Client: A tyrosine on a strand of my target, bacterial S-ribosylhomocysteine lyase, lies against phenylalanines from my 79-residue minibinder. What does the surface around it want?

The target sequence is: MNRIKSFTINHNLLMPGFYISREDGDVITYDLRTRKPNAGDYMDNATMHSLEHMFATYIRNSRMGNEVVYFGPMGCQTGFYLLVRNSRSPKEVFAMTKEVLRQIYDHKGEVFGKSAIECGHYENLSLAAAKAEAATYLAVLEEQTNMDFTYPE

The starting binder is: SAKKTKFFYDAVDKFGDMNPYDAFDAGLKFLKDDYRDYGFSQKNYDRILRLIKEGGSSTFSEFFDVLMQVINSNDDDDQ

A model of the two together, with the target as the first chain:
Amino acid sequence: MNRIKSFTINHNLLMPGFYISREDGDVITYDLRTRKPNAGDYMDNATMHSLEHMFATYIRNSRMGNEVVYFGPMGCQTGFYLLVRNSRSPKEVFAMTKEVLRQIYDHKGEVFGKSAIECGHYENLSLAAAKAEAATYLAVLEEQTNMDFTYPE
Amino acid sequence: SAKKTKFFYDAVDKFGDMNPYDAFDAGLKFLKDDYRDYGFSQKNYDRILRLIKEGGSSTFSEFFDVLMQVINSNDDDDQ
């Protein structure tokens, strides 16, 4: 029997938000969709890399840090995947996501990873860019009513 | 299977701190070199490559999305 490609979603219906992408054994993959895909609106590299560094640092140092398997950007630059063990419920991960975004907004000092290795000429980190994207995305999540975290059909 | 799932965790351990595009390339090479040792069939490997190409995957998290889809499907294990 031919299977429909189950990981292909209708990106034309997808709005910024927090979604369950897949559940795979003891790991749930979350789609942290910061920008509407296929709308010509994507994060520039500085924004994406800065937010990635800040979010990864805060989530791994959070009370669920030991359950975080991986966090990284999408190639389309409209969001991130967050992989967490299923010992943490989706609602707990959603709440922690908002908490981390608030921590980024409130962050003092330098962007994380600035003193680490600069990756090519595109490694342009900016705390201001990370804070701006975090604030915008946090506002989206504060208004989200879909608490089943399902993709639009 | 436990061996296929071990590949996932080994890949995270090896490459998870790298630039996500470089980690993607490293993960693909790791899979190419070692997939048989982790219990992936040739059909599993070919399906992973097809899904990556069809999805235009380029980041490590997208690699894992494809990898886990194949691990959970068992479609190529049908006799």

Consultant: Every structure and outcome here is a computed view of the interface, with nothing measured at the bench. Each variant is compared with the parent, meaning the best design so far.

Client: Binder Y9, in helix 1, hydrogen-bonds to target D26 and R85 and rests against V27. What does Y9T do to binding strength?

Consultant: Predicted binding strength decreases, and the variant has no reliable placement on the target. Threonine is probably too short to cover the surface the ring reaches.

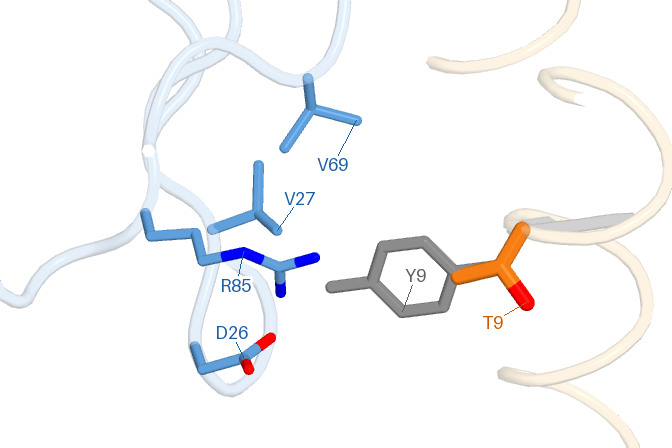
Y9T overlaid on the parent's pose near target D26, V27, V69 and R85, with the old side chain gray, the new one orange and target residues blue. The close-ups each come from a single predicted structure, whose polar contacts are dashed; the description keeps to bonds found in a majority of the models.

Client: Binder D75, in helix 5, forms a salt bridge with target R3. Is D75N expected to enhance or reduce affinity?

Consultant: It is expected to reduce it, and the pose becomes uncertain. Losing the charge may matter, but this mutation alone cannot establish that.

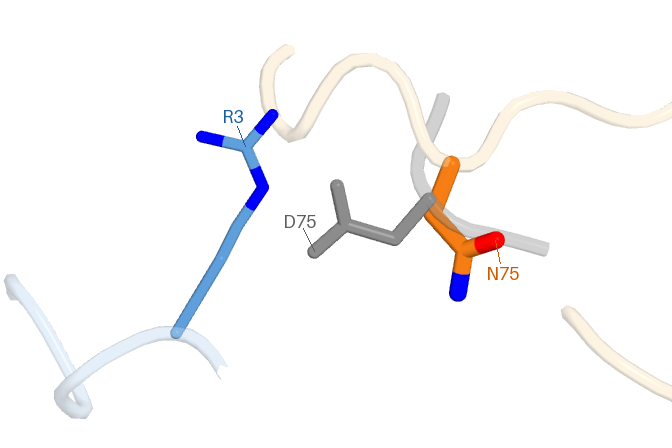
D75N overlaid on the parent's pose beside target R3.

Client: Binder N72, in helix 4, hydrogen-bonds to target D24. Which binds more tightly, N72K or the parent?

Consultant: The parent, by prediction. Lysine could in principle pair with aspartate, but no dependable pose emerges. Its length may suit this spot poorly.

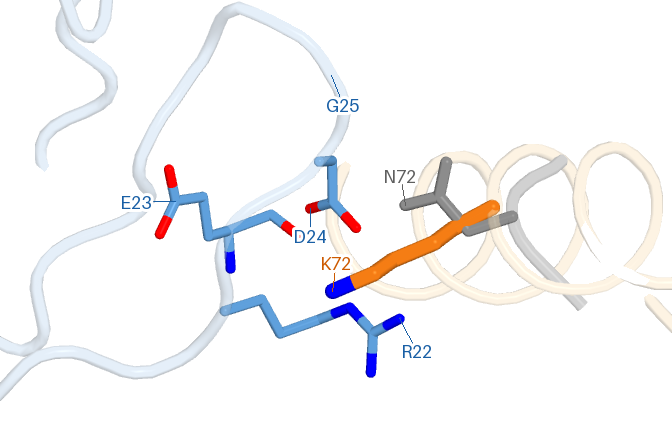
N72K overlaid on the parent's pose near target R22, E23, D24 and G25.

Client: Binder S61, in helix 4, touches target Y81 and hydrogen-bonds to the P73 backbone. What is the impact of S61L?

Consultant: Modelled binding weakens, with no clear docking arrangement. I suspect leucine is too bulky so close to the target's strands.

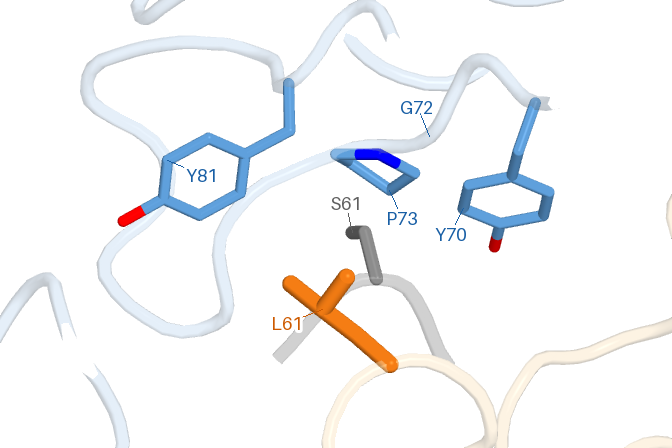
S61L among target Y70, G72, P73 and Y81.

Client: Back at binder D75 and its salt bridge to target R3, should D75M raise or lower affinity?

Consultant: Neither is expected, so the parent stays. The pose is uncertain, and contacts do not explain why methionine is tolerated when asparagine is not. Both are neutral, so charge alone cannot be the answer.

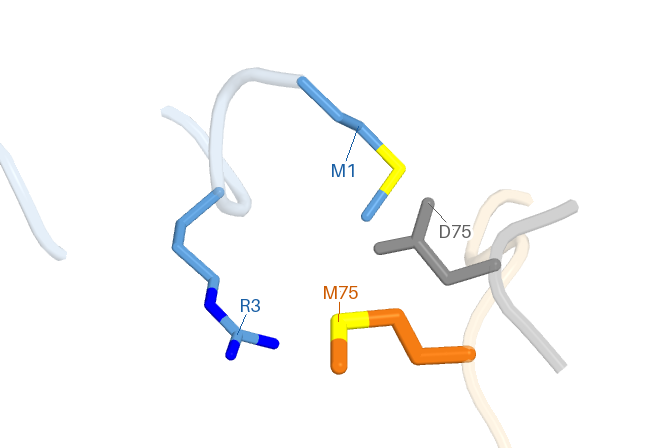
D75M beside target M1 and R3.

Client: Y9F removes the binder hydroxyl at the position that bonds to target D26 and R85. Does it or the parent hold more tightly?

Consultant: They look equivalent in the prediction, and Y9 stays. F9 loses the hydrogen bonds but lies against target V27 and V69. Together with Y9T, this suggests that the ring matters more than the hydroxyl.

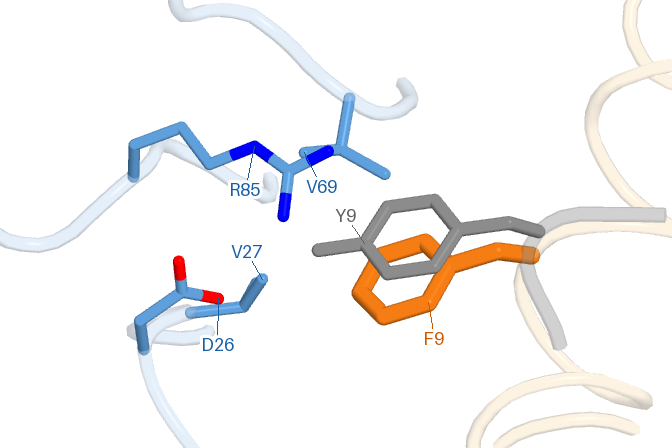
Y9F near target D26, V27, V69 and R85.

Client: Binder L51, in helix 3, only grazes target F7. How does L51A affect binding?

Consultant: Computed binding strength falls, and the binder has no settled position. So light a contact hardly explains that; leucine may also support the binder's own fold.

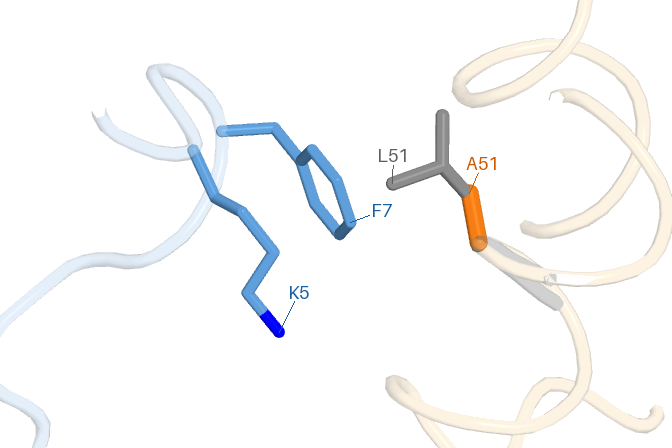
L51A overlaid on the parent's pose near target K5 and F7.

Client: Binder Q69, in helix 4, just brushes target R22. Would you expect Q69H to help or hurt affinity?

Consultant: It is expected to help, and this variant becomes the parent. H69 hydrogen-bonds to the backbone of target N2 and nestles against N2, R3, I4 and R22. Binder E62 also gains contact with target M74. The flat, polar ring seems to offer the target's N-terminal loop both a packing surface and a bonding partner.

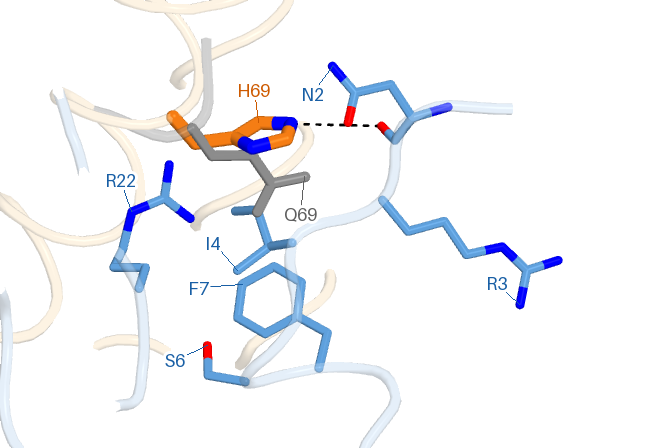
Q69H among target N2, R3, I4 and R22.

Client: Binder V66, also in helix 4, sits against target I4. Which is tighter, V66E or the parent?

Consultant: The parent is predicted to be far tighter, and the variant cannot be placed with confidence. A charge against isoleucine probably gives up water without finding a partner.

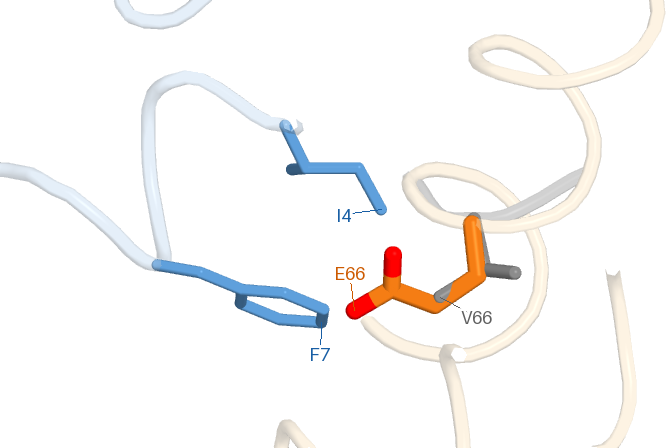
V66E overlaid on the parent's pose near target I4 and F7.

Client: In this parent, binder S61 touches target Y70, G72 and Y81 and bonds to the P73 backbone. What does S61M do?

Consultant: Predicted binding strength decreases. M61 reaches target Y70, Y81 and L83, but binder T59 loses its hold on P73, and binder L51 leaves target F7. The longer side chain may prop the surfaces apart.

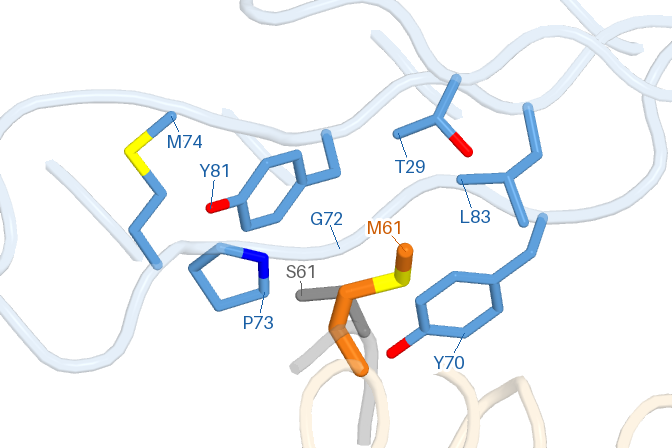
S61M among target Y70, G72, P73, Y81 and L83.

Client: Is S61A, at that same serine, expected to enhance or reduce affinity?

Consultant: It is expected to enhance it greatly, and the mutation is carried forward. A61 keeps the contacts with target Y70, G72 and Y81, although the P73 hydrogen bond goes, as does binder L51's contact with target I4. Given the leucine and methionine results, I infer a tight, mostly nonpolar space that suits a methyl group. Alanine also favors a helix more than serine does.

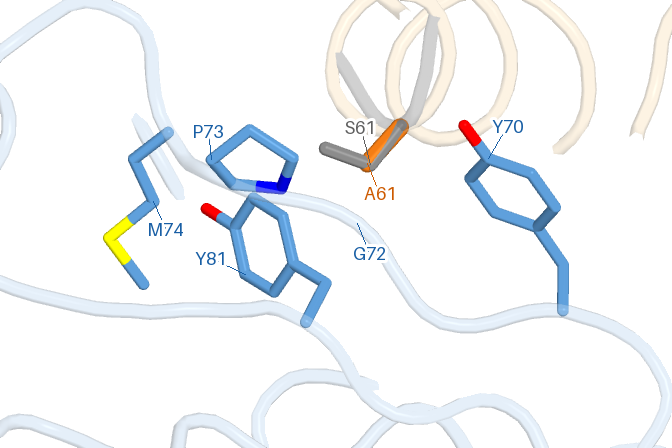
S61A among target Y70, G72, P73, M74 and Y81.

Client: Binder D65, in helix 4, hydrogen-bonds to target S6 and forms a salt bridge with R22. How does D65I compare with the parent?

Consultant: The parent binds more tightly in the model. I65 trades those polar links for contact with target T29 and Y81. Elsewhere, binder H69 gains a hydrogen bond to target R22, and binder L51 and M68 gain packing, but the bonds from binder Y9 to target D26 and binder R47 to target N2 disappear. The gains apparently fail to repay the polar losses.

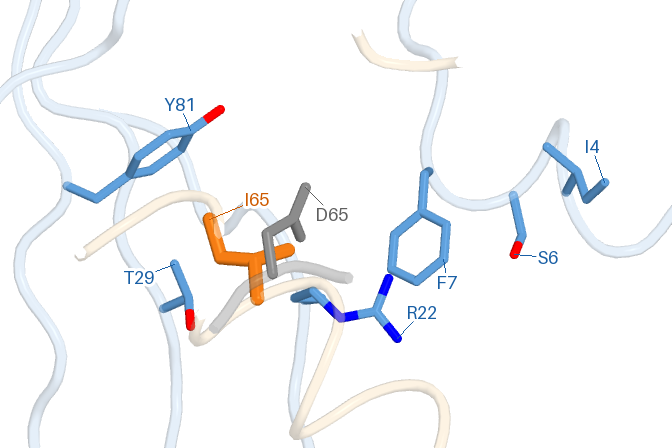
D65I near target S6, R22, T29 and Y81.

Client: Binder H69 bonds to the target's N2 backbone and lies along N2, R3 and I4. What is the effect of reverting it with H69Q?

Consultant: Computed binding strength drops sharply, leaving no trustworthy pose. Even with A61 present, the ring's hold on that loop appears important.

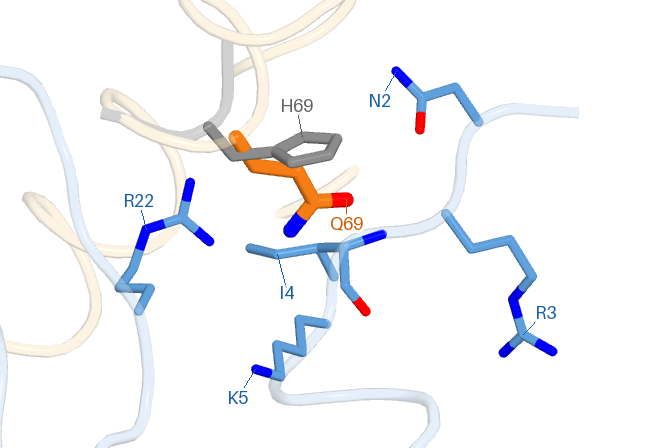
H69Q overlaid on the parent's pose near target N2, R3, I4 and R22.

Client: Binder T59, in the loop before helix 4, touches target P73 and hydrogen-bonds to its backbone. Should T59V raise or lower affinity?

Consultant: It is expected to lower it a great deal. V59 contacts target M74 and G75 instead, while binder Y9, R47 and L51 lose contacts with target V69, N2 and F7, respectively. Valine is close to threonine in shape, so the hydroxyl probably helps align the interface.

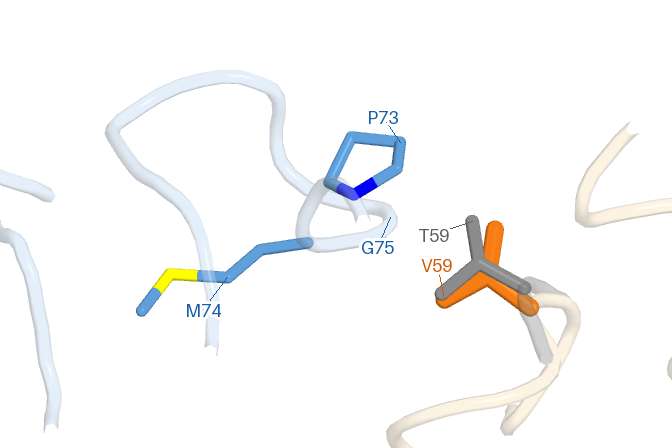
T59V beside target P73, M74 and G75.

Client: Binder M68, in helix 4, leans on target D24. Which binds more tightly, M68L or the parent?

Consultant: The M68L variant is predicted to, and it becomes the parent. L68 leans on D24 too, so the contacts do not explain the gain. Leucine's lower flexibility might contribute.

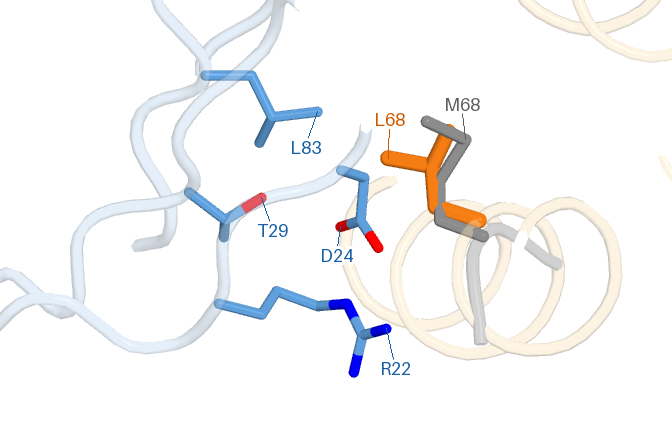
M68L near target R22, D24, T29 and L83.

Client: Binder G55, in helix 3, scarcely reaches target F7. What does G55I do to binding strength?

Consultant: Predicted strength falls steeply. I55 does press against F7, but binder H69 loses its hydrogen bond and packing with target N2, and binder P20 loses target E52. The added bulk likely shifts the binder away from more valuable contacts.

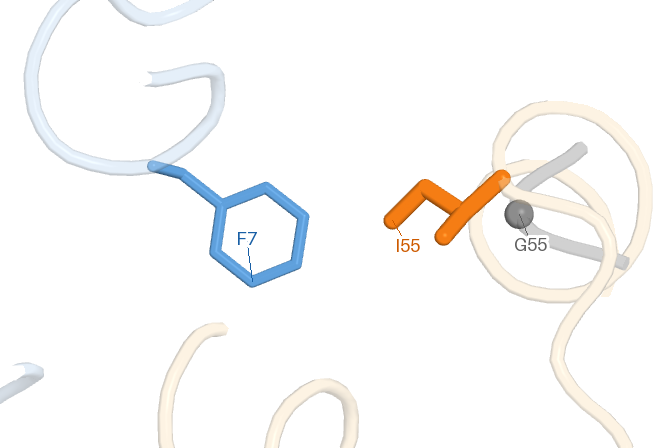
G55I beside target F7.

Client: Which design ranks highest overall?

Consultant: The one carrying S61A, M68L and Q69H. It ranks far above the start, and its interface is predicted with confidence.

Its sequence is: SAKKTKFFYDAVDKFGDMNPYDAFDAGLKFLKDDYRDYGFSQKNYDRILRLIKEGGSSTFAEFFDVLLHVINSNDDDDQ

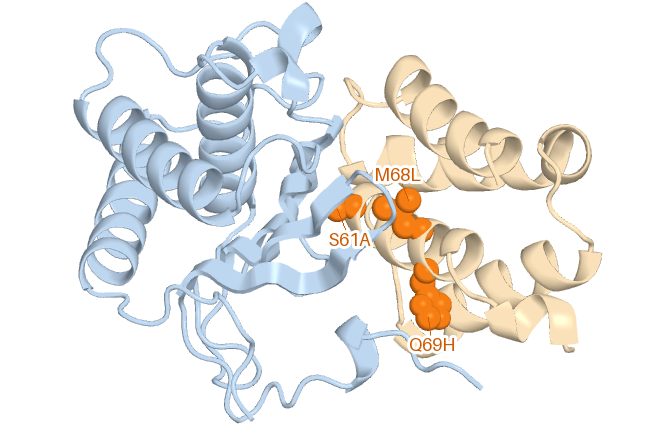
The whole final complex, with the target pale blue, the binder pale orange and the side chains that differ from the start as orange spheres.

Client: So what does this target want from a binder?

Consultant: The predictions favor a close fit along binder helix 4. That means aromatic F60 and F64 against target Y70, a small alanine at 61, nonpolar V66 against target I4, leucine at 68, and histidine at 69 to hold the target's N-terminal loop.

Around that core, they favor an aromatic ring at binder position 9, leucine at 51, the T59 hydroxyl for the target's P73 backbone, and short polar side chains at 65 and 72. They disfavor bulk at binder positions 55 and 61, a negative charge at 66, lysine at 72 and asparagine at 75, as well as trading the polar groups at 59 or 65 for nonpolar contact.